The target is a bacterial DUF86 domain-containing protein: MNSKTLRVPDYLGHILQAIDRIQAYTDQASKQAFVDNAQLQDAVIRNLEIIGEASRNVQLHGPDLIAQHQDIPWSALYAMRNRISHGYWSVDLEIVWTVVQRDLPDLRVQLQSLVSQLKA

The starting nanobody, numbered sequentially rather than by an antibody scheme: QVQLQESGGGLVQPGGSLRLSCAASGFTSSAGSMSWVRQAPGEGREWVSFIDTLTGIIYYADSVKGRFTIARDNVKNTLYLLMDSLKSDDTAVYYCAKTNSRLLEPPKIYWGQGTQVTVSS

Computed backbone of the complex, before any changes:
């Protein structure tokens, strides 16, 4: 048992932090610069994996919250890793770039609102 | 097209049991949840139960824990709600719902037509 018990707000925080890191890493980057930079790709993909695992933990530890917020794509966030990769050597960079540019900003707004509702 | 068809509702005495079924067709994504949602007259919708289609994580509302059981038959693509120890407060229209979650799209919730459950002495 780890010495710190994580709660649903902690997992939501992990998702938000990972989104913020991805946005910082890709700030000022073009799509071509992203496609040509394996180090940047690895950093972004790692944080997408964090988002997916944290989303699963929100589902596992807070299913009543999931029931109240069916408009957030919890299941798809967890499944995202499988959609991006067909094994350790193959990554669909077009999907990754599109997720970063289109999906993550909307998700951030949704999750920030949710976290604000949960804080007393 | 996407279709959800509920069945199994009816009139039952307090303490009785019912099994609701929801046949699902036309879905192209495995991500999301399948749910039972109920609405009594003059009240809002209550998520009674759901099962996540990828992880199998299950939710029950406090009002039904220990009395209701959600189950999914992946071969028949059918969702069940086994309702035991029914009470008058369980009287409602029960809807099957499916969240069709896809990366790169907003989640969309598909609804069935509903089936009436009436618990009356």
């Amino acid at each position: 048992m780890n010495s710190k018990t994580l709660r649903v707000p902690d997992y939501l925080g992990h998702i938000l932090q990972a989104i913020d890191r991805i946005q910082a890493y890709t700030d000022q980057a073009s799509k071509q610069a992203f496609v040509d930079n394996a180090q940047l790709q690895d950093a972004v993909i790692r944080n997408l994996e964090i988002i997916g695992e944290a989303s699963r933990n929100v589902q596992l530890h807070g299913p009543d919250l999931i029931a109240q917020h069916q408009d957030i794509p919890w299941s798809a966030l967890y499944a995202m890793r499988n959609r991006i990769s067909h094994g350790y050597w193959s990554v669909d960079l077009e999907i990754v770039w599109t997720v970063v540019q289109r999906d993550l900003p909307d998700l951030r707004v949704q999750l920030q609102s949710l976290v604000s509702q949960l804080k007393a | 097209q996407v279709q959800l068809q509920e069945s199994g509702g009816g009139l039952v005495q307090p303490g009785g049991s019912l099994r609701l079924s929801c046949a699902a067709s036309g879905f192209t994504s495995s991500a999301g949840s399948m749910s039972w949602v109920r609405q009594a007259p003059g009240e809002g919708r209550e998520w009674v139960s759901f099962i996540d289609t990828l992880t199998g994580i299950i939710y029950y509302a406090d009002s039904v824990k220990g009395r209701f059981t959600i189950a999914r038959d992946n071969v028949k693509n059918t969702l069940y709600l086994l309702m035991d120890s029914l009470k008058s407060d369980d009287t409602a229209v029960y809807y099957c719902a499916k969240t069709n979650s896809r990366l790169l799209e907003p989640p969309k919730i598909y609804w069935g037509q509903g089936t009436q459950v009436t618990v009356s002495s």

All structures and effects described here come from computational prediction, not measurement.

## Design 1: Pro106 to Arg

Binder Pro106, in CDR3, has no steady contact with the target. Swapping it for Arg would probably improve binding greatly, and this becomes the running best.

Arg106 forms salt bridges with target Asp71 and Asp106 and rests against target Gln110. A long cationic side chain seems to reach an acidic patch that proline leaves unused.

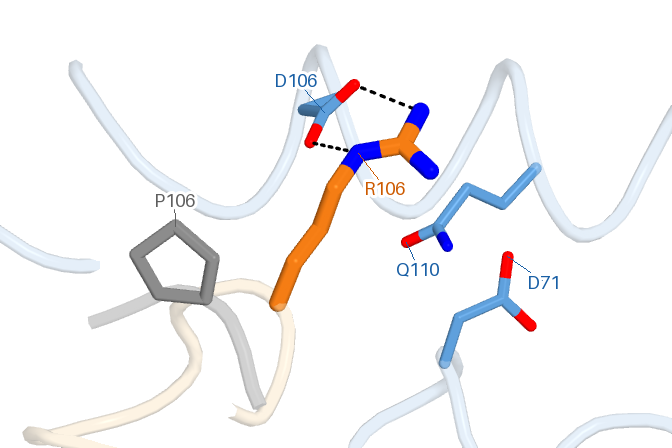
Pro106 to Arg beside target Asp71, Asp106 and Gln110, with the old side chain gray, the new one orange and target residues blue. Dashes in these pictures mark polar contacts in a single prediction; the discussion ignores those that don't recur across predictions.

## Design 2: Asp52 to Thr, Ser101 to Val

In CDR2, Asp52 hydrogen-bonds to target Ser75, while Ser101 in CDR3 grazes target Pro73 and Ala76. The pair is predicted to be strongly affinity-lowering and is dropped.

No reliable pose emerges. A lost hydrogen bond or crowding at 101 could be responsible, but the two cannot be separated.

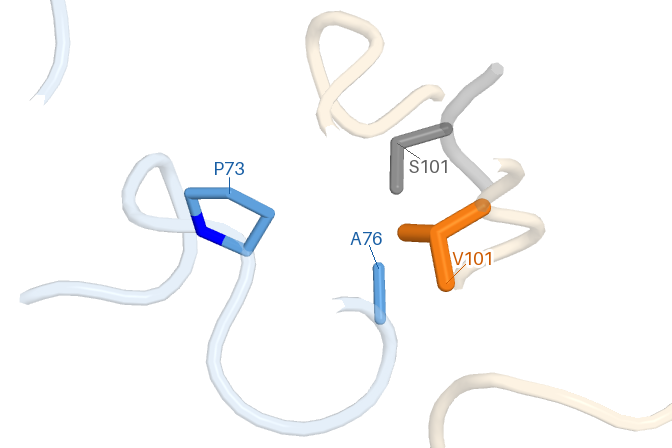
Ser101 to Val, with target Pro73 and Ala76.

## Design 3: Ala31 to Val, Arg102 to Glu

Ala31 in CDR1 brushes target Ser75 and Ala79, and Arg102 in CDR3 sits near the target's own Arg102. Predicted affinity improves, so both swaps join the running best.

Val31 packs against target Ser75, and Glu102 lightly touches target Arg102 and Asp103. Better packing, relief of charge repulsion, or both may contribute.

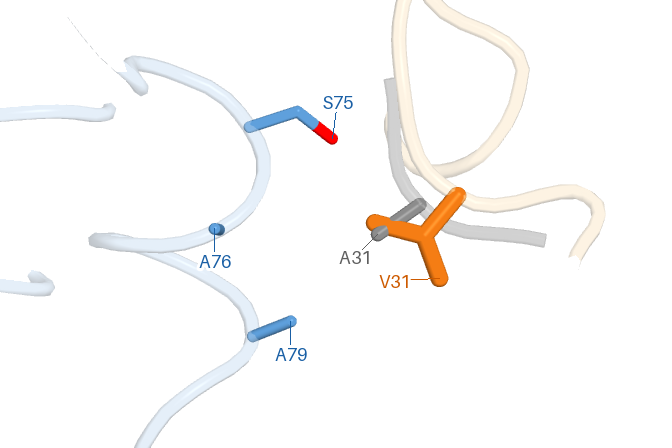
Ala31 to Val, with target Ser75, Ala76 and Ala79.

## Design 4: Leu103 to Asn

Leu103 in CDR3 lies against target Ile95, Thr98 and Val99. With Asn here, binding would probably weaken, so Leu stays.

Asn103 only skims target Pro73 and Ala76, and binder Arg106 loses its bridge to target Asp71. A polar amide presumably suits that largely nonpolar helix face poorly.

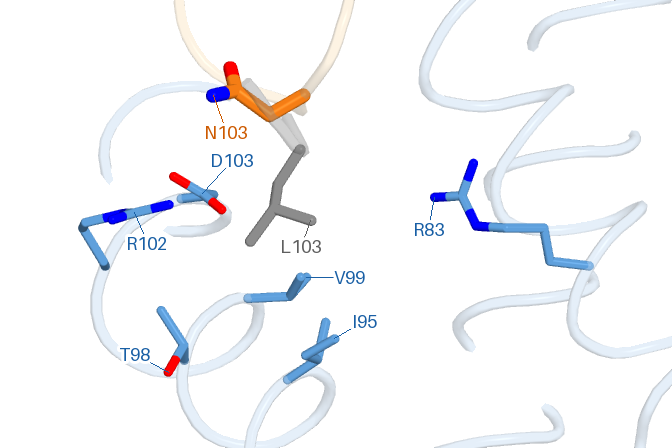
Leu103 to Asn, with target residues including Ile95, Thr98 and Val99.

## Design 5: Glu105 to His

Glu105 in CDR3 packs and forms a salt bridge with target Arg102, but also lies near the negative target Asp103. His is modelled as affinity-preserving, and the running best is unchanged.

His105 makes a backbone hydrogen bond to target Asp103. Losing an attraction and a repulsion together may roughly cancel out.

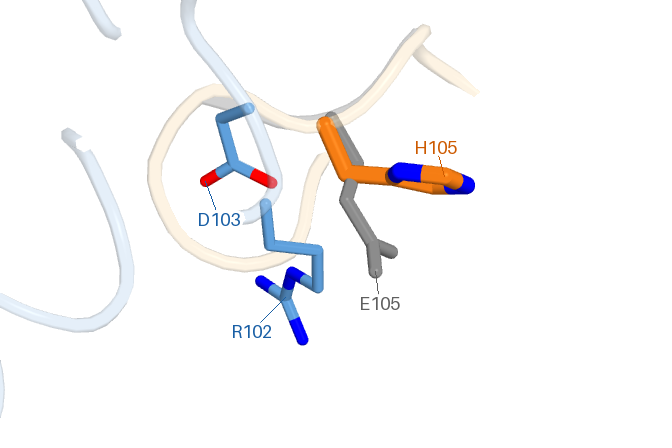
Glu105 to His, with target Arg102 and Asp103.

## Design 6: Phe50 to Ser, Glu105 to Trp

Phe50 in CDR2 covers target Pro63, Ile66 and Ala67, while Glu105 pairs with target Arg102. Predicted affinity falls sharply, and neither swap is kept.

The binder cannot be placed with confidence. Stripping the ring from a hydrophobic patch is a plausible cause, though the bulky Trp could matter too.

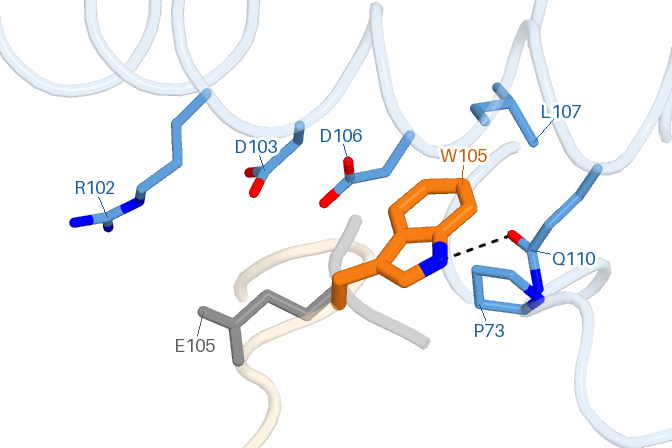
Glu105 to Trp, with target residues including Arg102, Asp103 and Asp106.

## Design 7: Leu104 to Gly

Leu104 in CDR3 nestles among target Ala76, Leu77, Met80, Val99 and Asp103, with a backbone hydrogen bond to the last. Gly would probably compromise binding severely, so Leu remains.

The backbone bond survives, but the packing disappears, as does binder Glu105's salt bridge. Leucine likely anchors the loop, which glycine may also loosen.

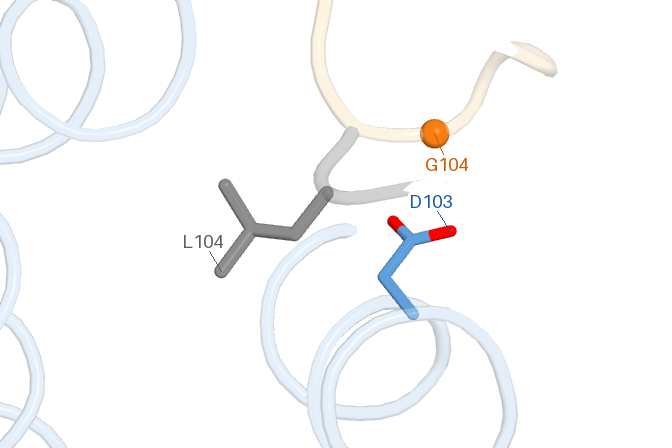
Leu104 to Gly near target Asp103, with the old binder laid onto the new pose.

## Design 8: Ser33 to Thr, Glu102 to Pro

Ser33 in CDR1 hydrogen-bonds to target Gln70, and Glu102 just reaches target Arg102 and Asp103. This variant is computed to preserve affinity and is not carried forward.

Thr33 keeps the bond, as one might expect from another hydroxyl. Pro102 gains a backbone hydrogen bond to target Arg83, perhaps offsetting packing lost at binder positions 105 and 106.

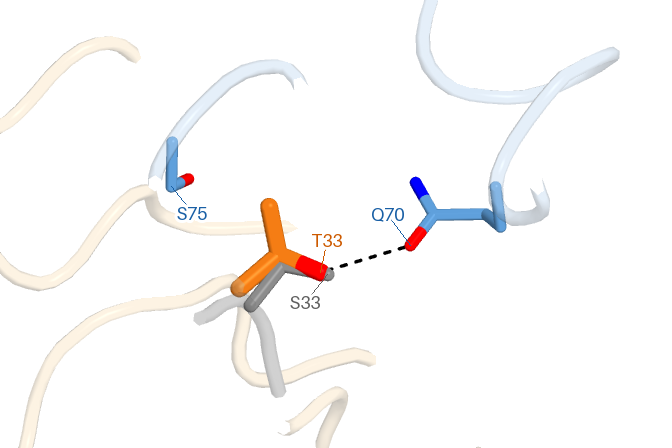
Ser33 to Thr, with target Gln70 and Ser75.

## Design 9: Ser101 to Trp

Ser101 makes only glancing contact with target Pro73 and Ala76. Expected affinity with Trp is much lower, and the swap is discarded.

The indole presses against target Asp71, Ile72, Pro73 and Ala76, but binder Trp47, Thr99 and Leu104 lose packing with target Ala67, Gln70 and Val99, respectively. It appears to act as a wedge, gaining contacts at the expense of established ones.

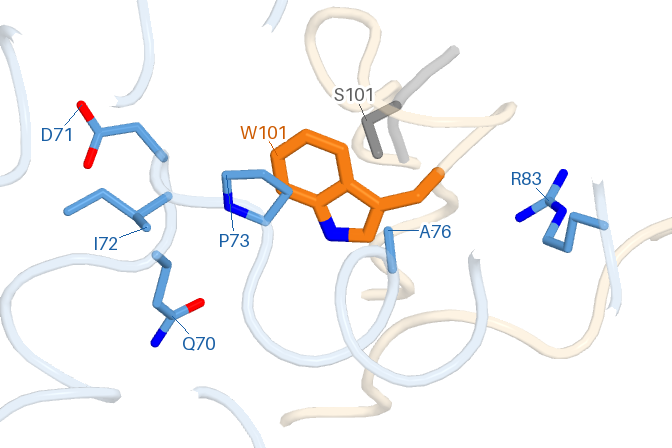
Ser101 to Trp, with target residues including Asp71, Ile72, Pro73 and Ala76.

## Design 10: Val31 to Gln, Ser35 to Asp

In CDR1, Val31 rests on target Ser75, and Ser35 grazes target Gln70. Making both swaps would probably damage binding badly, so the running best stands.

There is no trustworthy pose to inspect. Burying a charge at 35 might be costly, but neither swap is tested alone.

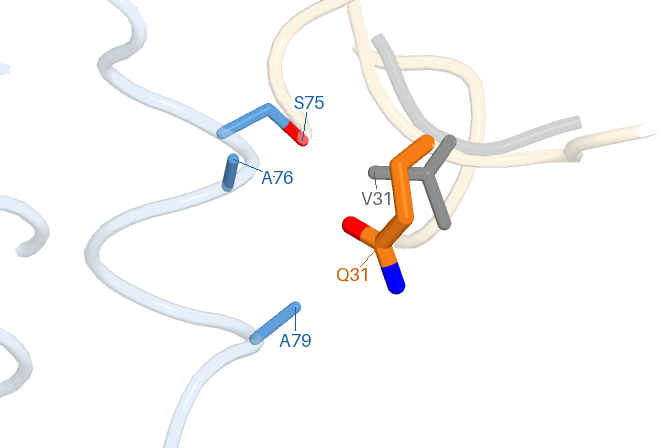
Val31 to Gln near target Ser75, Ala76 and Ala79, with the variant laid onto the earlier pose.

## Design 11: Thr55 to Met, Arg106 to Met

Thr55 in CDR2 contacts target Tyr78, while Arg106 bridges target Asp71 and Asp106. The combination is predicted to be strongly affinity-lowering and is set aside.

Met55 adds contacts with target Arg56 and Gln59, but Met106 hardly reaches target Asp71, and binder Leu104 loses its backbone bond. Given design 1, the missing salt bridges are the likelier cause, although Met55 is not cleared.

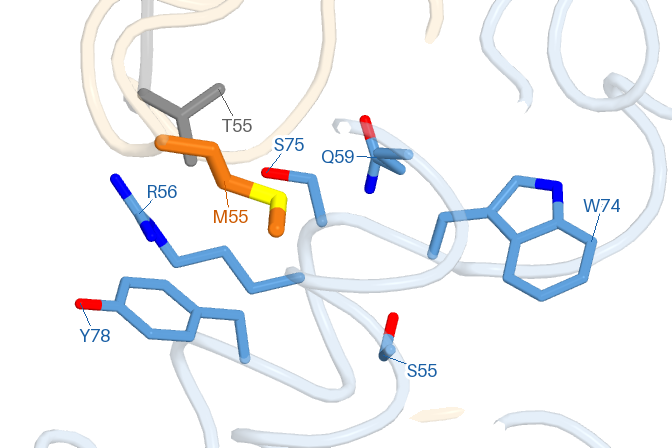
Thr55 to Met, with target residues including Arg56, Gln59 and Tyr78.

## Design 12: Glu105 to Arg

Glu105 still pairs with target Arg102, close to target Asp103. With the charge reversed, predicted affinity improves, giving a new running best.

Arg105 packs against target Arg102 despite their like charges, and binder Glu102 takes over the salt bridge. One acid and one base may complement the target's Arg102 and Asp103 better than two acids do.

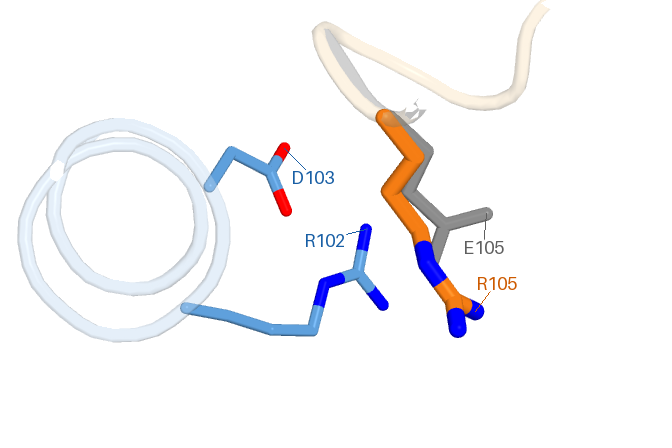
Glu105 to Arg, with target Arg102 and Asp103.

## Design 13: Tyr59 to Phe

Tyr59 in CDR2 lies across target Pro63, Asp64 and Ala67. Phe would probably leave binding about the same, and Tyr is retained.

Phe59 touches the same residues, suggesting that the hydroxyl contributes little.

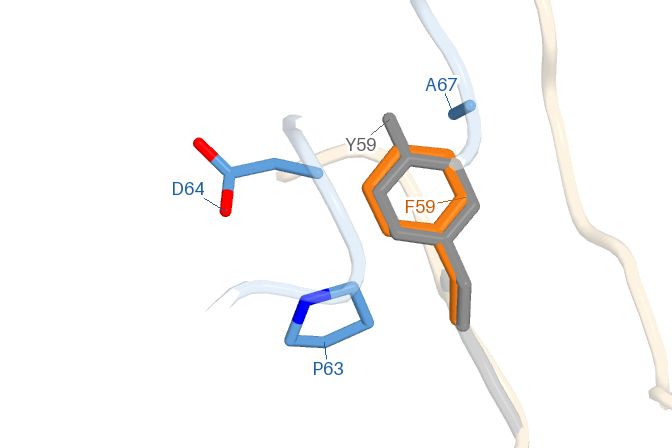
Tyr59 to Phe, with target Pro63, Asp64 and Ala67.

## Design 14: Tyr59 to Leu

Here an aliphatic side chain replaces the ring over target Pro63, Asp64 and Ala67. The swap is modelled as sharply affinity-lowering and is not kept.

Leu59 reaches only target Pro63, and binder Trp47 and Phe50 also lose contacts. A flat ring probably both covers this helix and supports the neighboring aromatics.

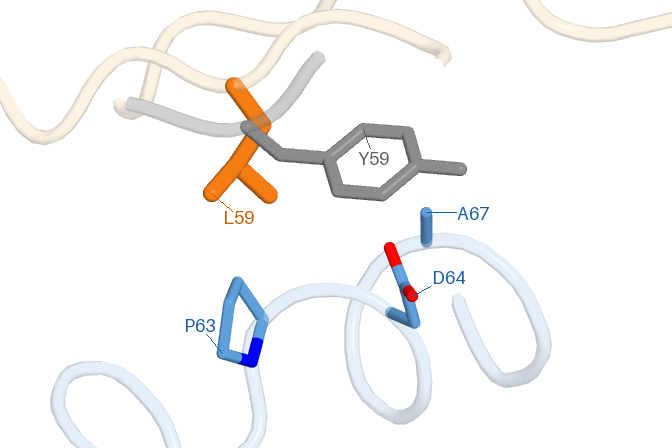
Tyr59 to Leu, with target Pro63, Asp64 and Ala67.

## Design 15: Glu102 to Leu

Binder Glu102 now holds the salt bridge to target Arg102. Computed affinity with Leu drops steeply, so Glu stays.

No dependable pose is available to explain this. Pro was tolerated here in design 8, while binder 105 was still Glu, so the acid may matter more now that Arg105 adjoins the target's arginine.

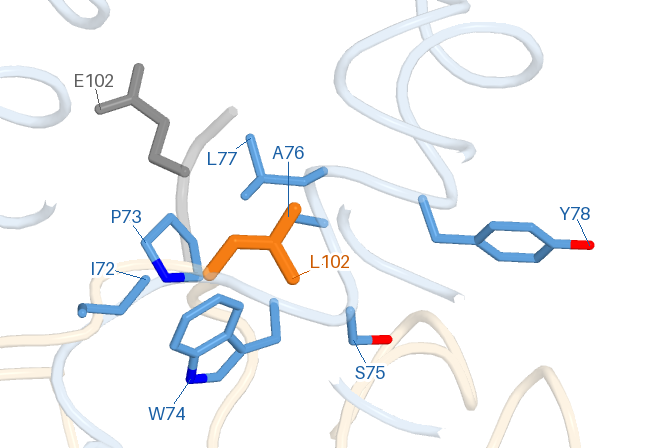
Glu102 to Leu, laid onto the earlier pose, with target Ile72 through Tyr78.

## Design 16: Val31 to Asp

In the running best, Val31 sits against target Ser75, Ala76 and Ala79. Asp would probably make little difference to binding, and Val is kept.

Asp31 merely brushes target Ser75 and Ala76, so close packing here appears dispensable.

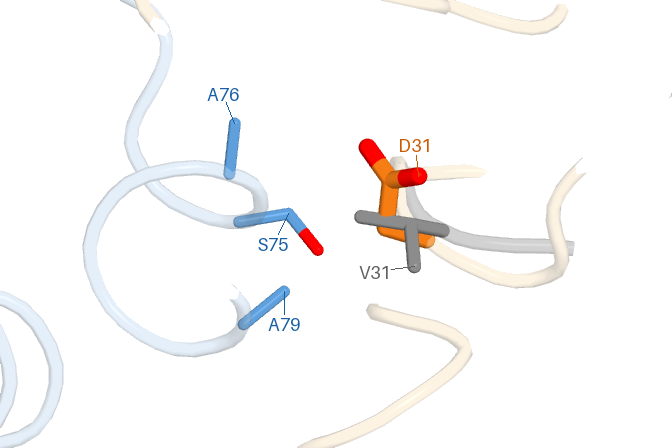
Val31 to Asp, with target Ser75, Ala76 and Ala79.

## What this target wants

The overall best is design 12, which carries Ala31 to Val, Arg102 to Glu, Glu105 to Arg and Pro106 to Arg. Its interface is confidently modelled, and its predicted binding is far better than the starting nanobody's.

Its sequence: QVQLQESGGGLVQPGGSLRLSCAASGFTSSVGSMSWVRQAPGEGREWVSFIDTLTGIIYYADSVKGRFTIARDNVKNTLYLLMDSLKSDDTAVYYCAKTNSELLRRPKIYWGQGTQVTVSS

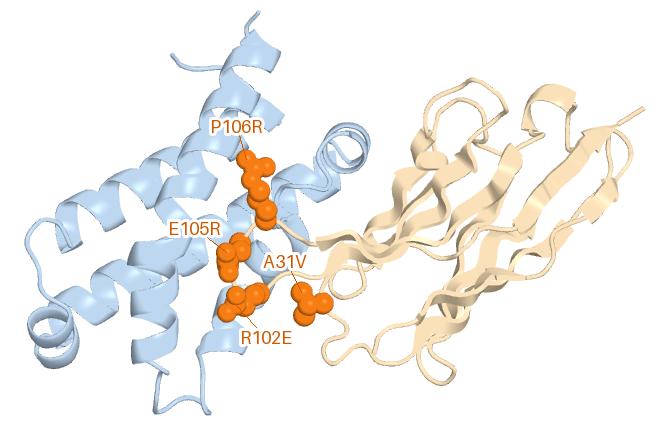
The final complex, with the target pale blue, the binder pale orange and side chains that differ from the start as orange spheres.

The predictions favor a CDR3 that combines matched charges with hydrophobic anchors. That means Arg106 reaching target Asp71 and Asp106, Glu102 together with Arg105 at target Arg102, and leucines at 103 and 104 against the nonpolar helix faces. In CDR2, they favor an aromatic ring at 59 and probably Phe50, although that residue is only changed in a pair. The best design also retains hydrogen bonds from binder Ser33 to target Gln70 and from binder Asp52 to target Ser75, while position 31 looks permissive.

The predictions argue against great bulk at binder position 101, polar or missing side chains at the leucine anchors, and removing the charges that pair with the target. A swap that adds local contacts can still lower predicted affinity if it disturbs the rest of the interface.